The target is a c-type cytochrome from Chengkuizengella, possibly a single domain of the protein.

Target sequence: MSKMKKVFIIISLITIFTTACGDNNNVSEENQTSTAVDKNSPAYEIYQQNGCISCHGTDLEGKMGSLTNLQDVGARLNEDEIKNTLLNGKTGTVMPAYGESLSEEDIDTLTSWLSENQ

Starting nanobody, numbered sequentially along the chain: EVQLQASGGGFVQPGGSLRLSCAASGSISGLKSIGWFRQAPGKEREFVSAILLNESGASYYADSVKGRFTISRDNSKNTVYLQMNSLRAEDTATYYCAPMPKGLNRKGKDYWGQGTQVTVSS

Here is the predicted structure of the unmutated complex.
């Protein structure tokens, strides 16, 4: 519960800055990815702690070809598809099922966060 | 619970080759896949390669090693190998093998073991 308070404050500050900029000349942030990843969020903590970085990268860039890139995953998959992938893995691939290792709250947090990546 | 141990590391010149072994303490028949990972000092652990332990035996590679590394499984089915060719200085790291997904967890019991050091240097 305390983590949600911290994330809420951080998100508000970032939103103020991002509304002012929308082109390639936004140098003030030094965030170089197209996703503008907030590495202090509760979602990123879950992502990091469960080893997602190993295959999907520190900046969601993907380390096993373009299909592991998560920077625009919300444009390819809807929320239900993202949640199903987290719960059940991806048949015939090394993407594992997290339904028994992550809480429903953590799965929902990751799903919402990933779906925002258009 | 099966323990996995990486071995076969060493010193090698750029362009050289090494073959790593991932030996299991028991049967791997209950595992869905085994992955190779590496960690250089001051960096996050990164995925290298994985093999499915099903009938297909499909293998997967990080972009940084695709075409240079080959993962394979021994017919005994208790050992997985990583053949590393055309080695570069950037491949210098401690290499680990782990069952997936359990080996991906950064908390709790560490399934990574001590690993095996690969050093690519002239």
């Amino acid at each position: 519960m305390s983590k949600m308070k911290k994330v809420f404050i951080i998100i508000s500050l970032i939103t103020i800055f991002t509304t002012a900029c929308g082109d390639n000349n936004n140098v003030s942030e030094e965030n170089q990815t197209s996703t503008a990843v907030d590495k202090n969020s509760p979602a990123y903590e879950i992502y990091q702690q469960n080893g997602c970085i190993s295959c999907h990268g520190t900046d969601l860039e993907g380390k096993m070809g373009s299909l592991t890139n998560l920077q625009d995953v919300g444009a390819r998959l809807n929320e239900d598809e993202i949640k199903n992938t987290l719960l059940n893995g991806k048949t015939g691939t090394v993407m594992p099922a997290y339904g028994e290792s992550l809480s429903e709250e953590d799965i929902d947090t990751l799903t919402s966060w990933l779906s925002e990546n258009q | 619970e099966v323990q996995l141990q990486a071995s076969g590391g060493g010193f090698v010149q750029p362009g050289g080759s090494l073959r790593l072994s991932c030996a299991a303490s028991g049967s791997i028949s209950g595992l869905k896949s085994i992955g190779w990972f590496r960690q250089a000092p001051g960096k996050e652990r990164e995925f290298v390669s994985a093999i499915l332990l099903n009938e297909s035996g499909a293998s997967y590679y990080a972009d940084s090693v695709k075409g240079r590394f080959t993962i394979s499984r021994d017919n005994s089915k208790n050992t997985v190998y990583l053949q590393m060719n055309s080695l570069r200085a950037e491949d210098t790291a401690t290499y680990y093998c782990a069952p997936m997904p359990k080996g991906l967890n950064r908390k709790g019991k560490d399934y990574w073991g001590q690993g095996t050091q690969v050093t690519v240097s002239s």

Every structure and binding effect described here is computed, and none has been measured.

## Tyrosine at 106

What does R106Y do in the binder's CDR3 loop? The modelled interaction is essentially unchanged. Arg106 packs against the target's Gln48 and Gln49 and shares a backbone hydrogen bond with Gln49, while tyrosine only grazes Gln49. The arginine's contacts seem to count for little, and the starting design remains the running best.

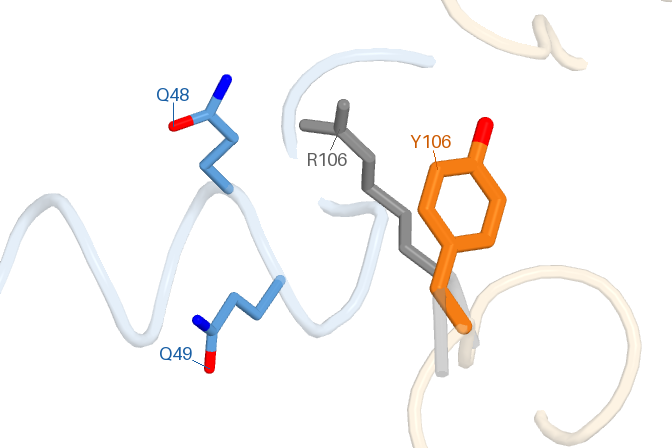
R106Y near the target's Gln48 and Gln49, with the old side chain gray, the new one orange and target residues blue. The close-ups each come from a single predicted structure, whose polar contacts are dashed; the text goes by what most predictions agree on, which may be fewer bonds.

## Lysine at 104

How does L104K fare? It scores below the running best. Leu104 lightly touches a stretch of the target that includes Asn50, Pro96 and Tyr98, and with lysine there is no reliable pose. A charge may be unwelcome beside these uncharged residues.

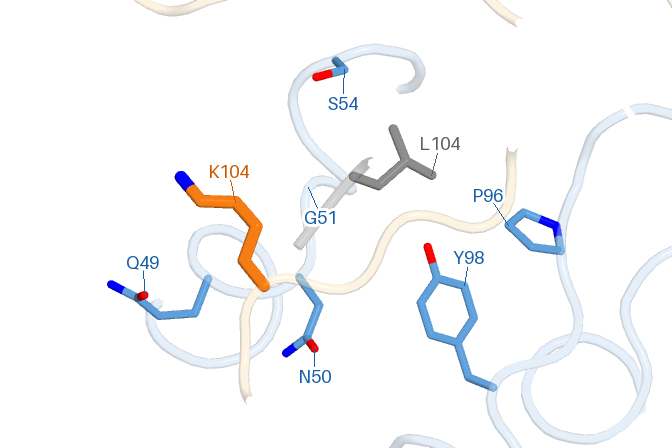
L104K laid onto the earlier pose, near the target's Asn50, Pro96 and Tyr98.

## Arginine in CDR1

Does S33R make a difference? The candidate scores level with the running best. Ser33 just brushes the target's Val94, whereas arginine packs on Val94 and Pro96 and hydrogen bonds to the backbones of Thr93 and Met95. The cost of pinning down a long, charged side chain may cancel those gains, and the change is not kept.

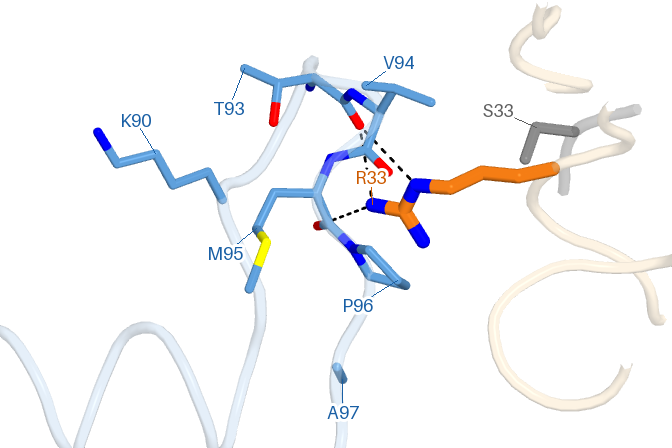
S33R beside the target's Thr93, Val94, Met95 and Pro96.

## Leucine in CDR2

What happens with A50L? The modelled interaction gets weaker. The binder's Ala50 packs on the target's Val94, and the leucine version cannot be placed with confidence. Both side chains are hydrophobic, so the likely problem is a lack of room.

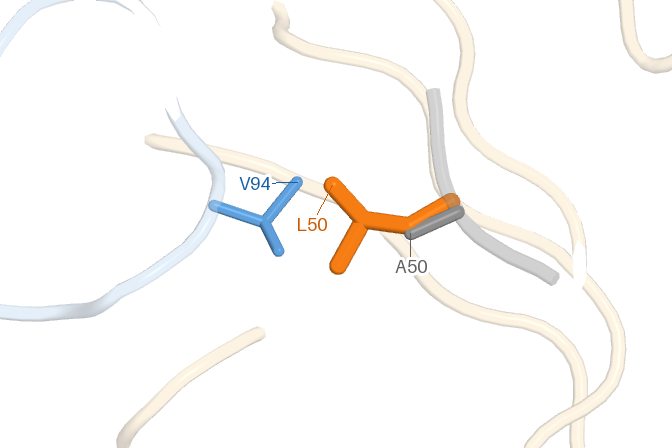
A50L next to the target's Val94.

## Positions 50, 106 and 107

How about A50Y/R106F/K107S? This candidate scores below the running best. Ala50 sat against the target's Val94, Arg106 against Gln48 and Gln49, and Lys107 against Gln49, but now no dependable pose emerges. Crowding at position 50 would fit the leucine result, though any of the three changes could contribute.

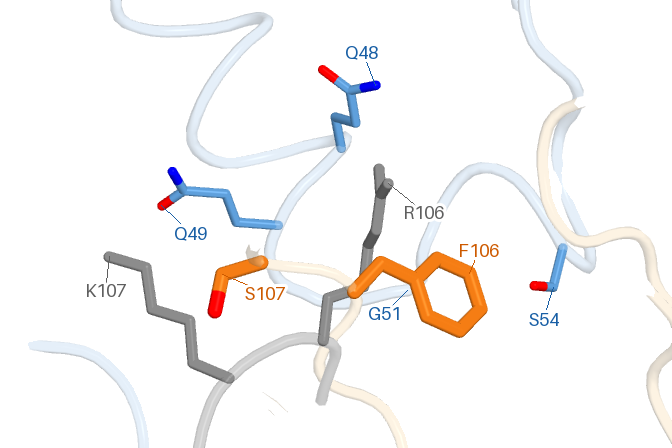
R106F and K107S with the target's Gln48, Gln49, Gly51 and Ser54.

## Two threonines and a tyrosine

What comes of L52T/L104T/K107Y? The modelled interaction gets much weaker. Leu52 covered the target's Gly92, Thr93 and Val94, Leu104 lay lightly near Pro96, and Lys107 packed on Gln49. The candidate has no convincing pose to compare. Trading two leucines for smaller, polar threonines plausibly removes useful hydrophobic surface, but the tyrosine's part cannot be separated.

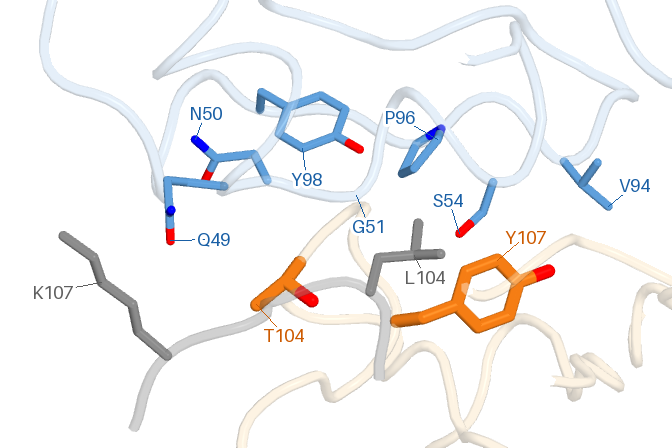
L104T and K107Y laid onto the earlier pose, near the target's Gln49, Pro96 and Tyr98.

## Histidine and asparagine

Where does K32H/P101N land? It scores above the starting design and becomes the running best. Lys32 had no steady contact, and His32 only skims the target's Thr93. Pro101 packed on Pro96, while Asn101 just reaches Ala97.

More happens elsewhere. The binder's Glu44 now packs on the target's Ile53, the Arg45 backbone hydrogen bonds to Ser54, and Met100 packs on Val94, while Arg106 leaves Gln48. Removing a rigid proline may let CDR3 settle differently, though neither change is tested alone.

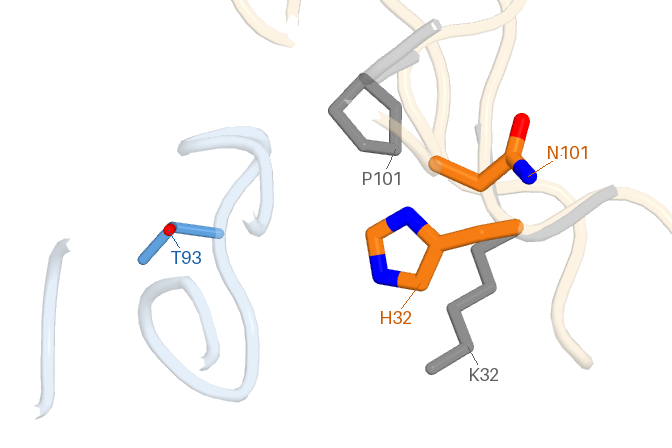
K32H and P101N near the target's Thr93, with the old binder laid onto the new pose.

## Positions 103, 105 and 106

What is the effect of G103L/N105L/R106N? The modelled interaction weakens. Leu105 packs on the target's Gly51, where asparagine made only light contacts, and Asn106 reaches Gln49. However, Leu103 lacks the backbone hydrogen bond that Gly103 made with Ala97, and Leu104 loses its own to Tyr98. Glycine may permit a loop shape that leucine resists.

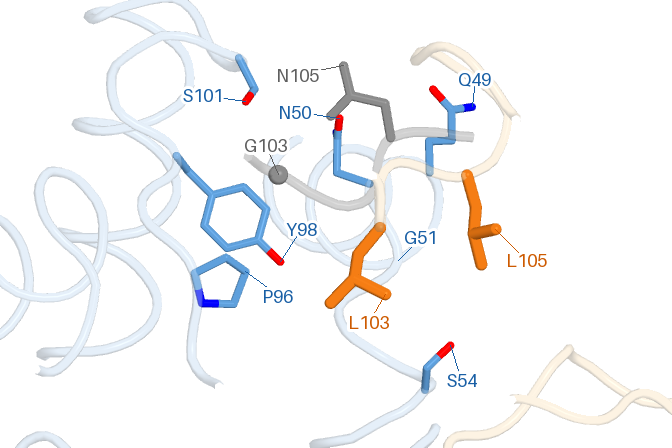
G103L and N105L near the target's Asn50, Gly51 and Tyr98.

## A change in each loop

How does S33D/A50I/N101L compare? It falls far below the running best. Ser33 and Ala50 lay by the target's Val94 and Asn101 by Ala97, and the new binder finds no trustworthy pose. Another bulky residue at 50 is a suspect, as is a negative charge next to hydrophobic Val94.

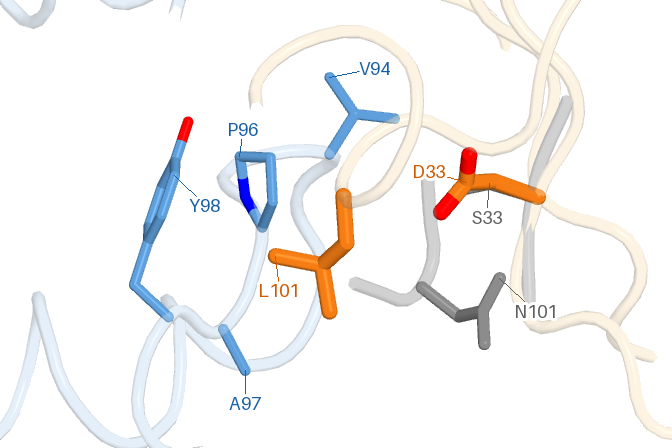
S33D and N101L laid onto the earlier pose, near the target's Val94, Pro96 and Ala97.

## Two methionines and a glutamine

What does L52M/K102M/N105Q bring? The modelled interaction is weaker. Met52 spans the target's Gly92 to Val94, where Leu52 in the running best packs only on Val94, and Gln105 hydrogen bonds to Ser101. Met102 drops the lysine's faint contacts. Meanwhile, the framework residues Phe37, Glu44 and Phe47 lose contacts with the target's Ile53 and Ser54, which may outweigh the gains in the loops.

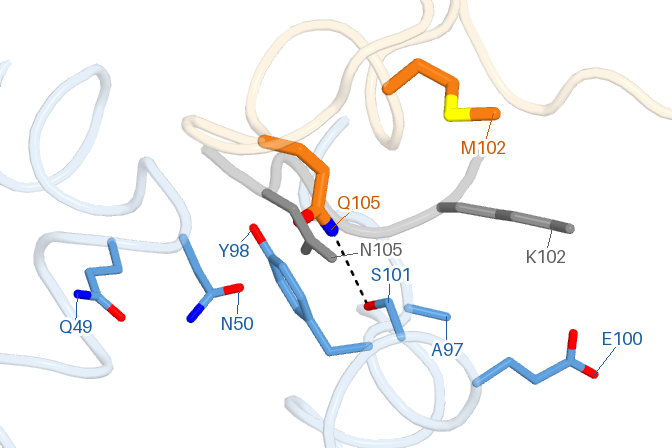
K102M and N105Q near the target's Ala97, Glu100 and Ser101.

## Positions 103, 104 and 106

And G103M/L104I/R106T? The candidate scores below the running best. Ile104 packs on the target's Tyr98 and Ser101 in place of the leucine's backbone hydrogen bond to Tyr98, and Thr106 is as idle as the arginine was. Replacing Gly103 again goes with losing the bond to Ala97, a possible cause shared with the earlier G103L candidate.

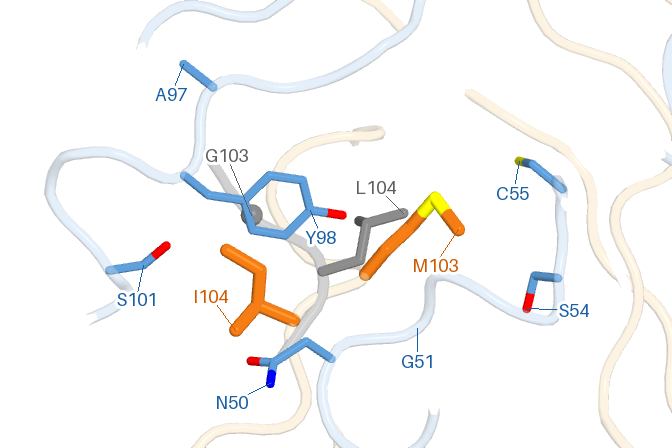
G103M and L104I near the target's Gly51, Ala97 and Tyr98.

## Glutamine at 105

What does N105Q do by itself? The modelled interaction stays about the same, so the change is not kept. Asn105 grazes the target's Gln49, Asn50, Tyr98 and Ser101, and the longer glutamine grazes only the first two. Leu104 loses its hydrogen bond to Tyr98 at no evident cost.

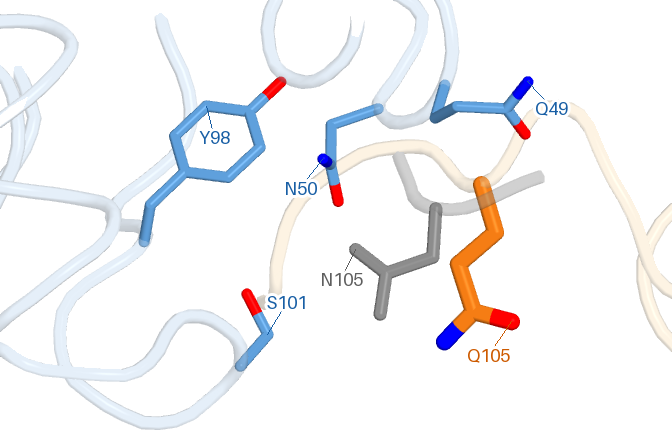
N105Q near the target's Gln49, Asn50, Tyr98 and Ser101.

## Two serines and a tryptophan

How does G30S/N54S/R106W turn out? The modelled interaction gets stronger, and all three changes enter the running best. Binder positions 30 and 54 have no steady contact before or after. Trp106 packs on the target's Asn50 and Gly51, where arginine held nothing, although Leu104's bond to Tyr98 goes. A broad ring can lie against the backbone that a glycine leaves exposed, making tryptophan the likeliest contributor, but the serines could act indirectly.

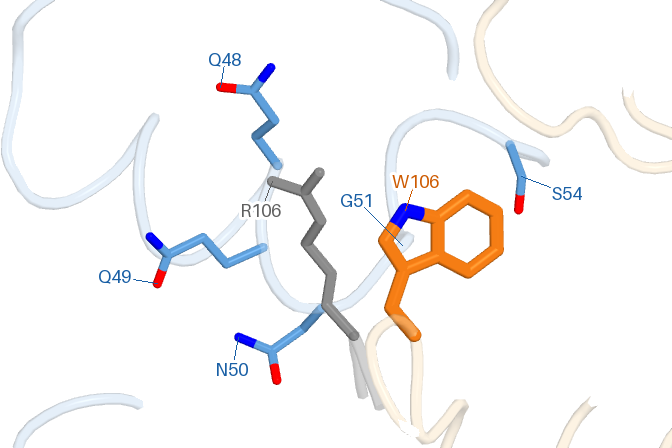
R106W near the target's Gln49, Asn50 and Gly51.

## Glutamine with proline

What follows from N105Q/K109P? This pair scores below the running best. Neither position touches the target steadily, before or after, so contacts offer no explanation. Proline restricts the backbone and might distort the base of CDR3.

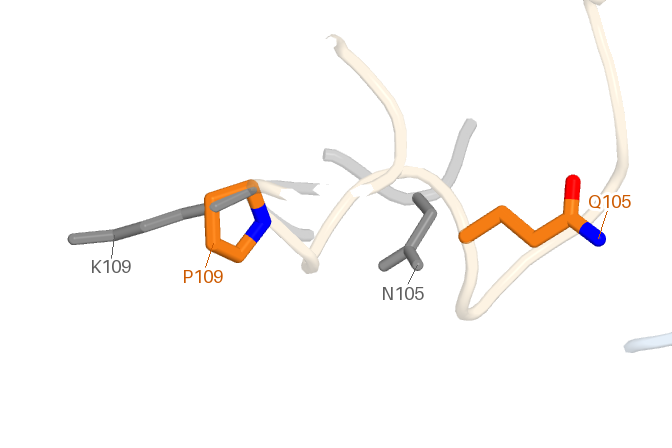
N105Q and K109P, with the old binder laid onto the new pose and no target residue close enough to draw.

## Glutamine with threonine

Does I28T/N105Q move the result? The modelled interaction holds steady, and the running best stands. Both positions stay clear of the target. The binder's Asn101 gains a backbone hydrogen bond with the target's Ala97, without any net benefit.

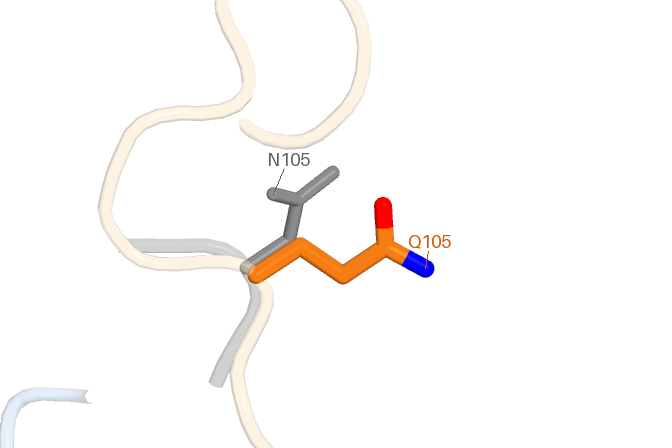
N105Q, with no target residue close enough to draw.

## Two valines and a tyrosine

How does S33V/L52Y/L104V do? It scores below the running best. The valines keep the same faint contacts as their predecessors, with the target's Val94 from position 33 and with Asn50 and Tyr98 from 104. Tyr52 packs on Thr93 and hydrogen bonds to its backbone, but gives up the leucine's packing on Gly92 and Val94. That may be a poor trade.

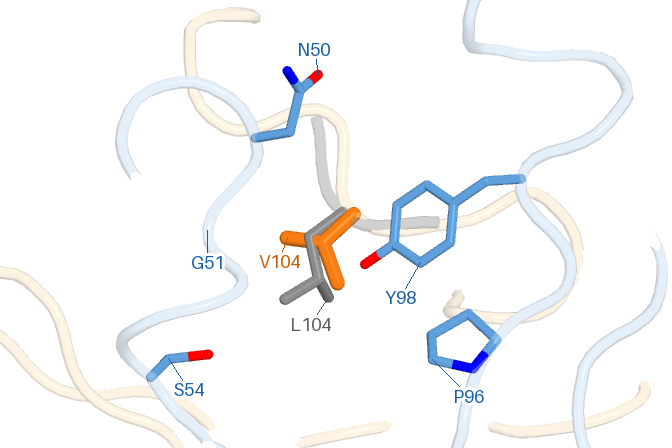
L104V near the target's Asn50, Pro96 and Tyr98.

## Position 105 revisited

What does N105Q do alone, now that Trp106 is its neighbour? The modelled interaction strengthens, making this the running best. Asn105 had no steady contact here, and glutamine just reaches the target's Ala97 and Glu100, too lightly to explain much. The same change was neutral earlier, so its value seems to depend on its surroundings. The result also suggests that K109P and I28T each held it back.

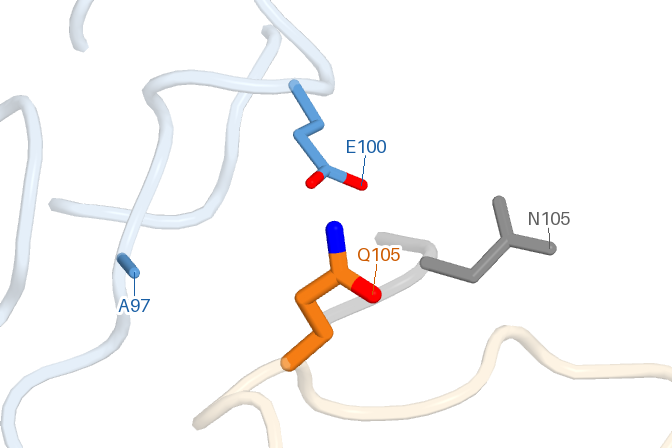
N105Q near the target's Ala97 and Glu100, with the old binder laid onto the new pose.

## Threonine with proline

What happens with I28T/K109P? The modelled interaction becomes far weaker. Neither position contacts the target before or after, yet the pose shifts. The binder's Ala50 and Leu52 gain packing on the target's Val94, and Trp106 on Gly51, but Glu44 leaves Ile53, Arg45 loses its bond to Ser54, and Met100 leaves Pro96. The changes probably act through loop shape.

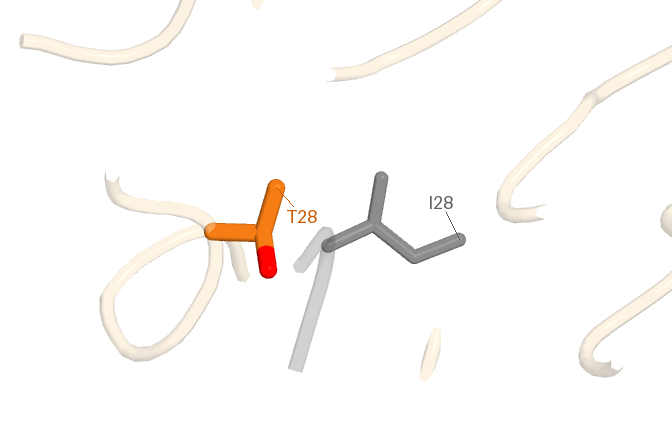
I28T, with the old binder laid onto the new pose and no target residue close enough to draw.

## What this target wants

The overall best design carries G30S/K32H/N54S/P101N/N105Q/R106W. It scores far above the start, and its predicted interface is moderately confident.

Final sequence: EVQLQASGGGFVQPGGSLRLSCAASGSISSLHSIGWFRQAPGKEREFVSAILLSESGASYYADSVKGRFTISRDNSKNTVYLQMNSLRAEDTATYYCAPMNKGLQWKGKDYWGQGTQVTVSS

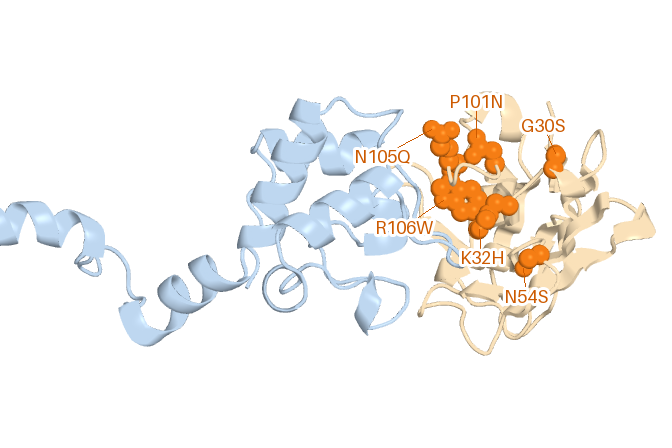
The final complex, with the target pale blue, the binder pale orange and the changed side chains as orange spheres.

The predictions favor a binder that uses its framework as much as its loops. Aromatic side chains carry much of the interface: Phe37 packs on the target's Ser54, Phe47 on Ser54, Cys55, Met64 and Val94, and Tyr60 on Met64, Thr93 and Val94. Polar contacts surround them. The binder's Glu44 hydrogen bonds to the target's Gln48, Arg45 and Phe47 to Ser54, Tyr60 to Gly92, and Asp63 to Lys63 and Gly65. These framework residues were never varied, so their importance is inferred from the structures.

In the loops, the predictions favor hydrophobic cover for the target's Val94 and Pro96. Met100 and Trp106 pack on both in the final model, the tryptophan having moved from its earlier place by Gly51. Leu104 packs on Gly89 and Pro96 and makes a backbone hydrogen bond with Ala97, while Leu52 rests on Gly92. Glutamine is preferred at 105 in this setting.

They disfavor a bulky residue at binder position 50 and lysine at 104. Candidates that replace Leu52 or Gly103, or put proline at 109, also score lower, though always with other changes present. Extra contacts alone are no guide: the predictions favor loop changes that leave the framework seated on the target's Ile53 and Ser54.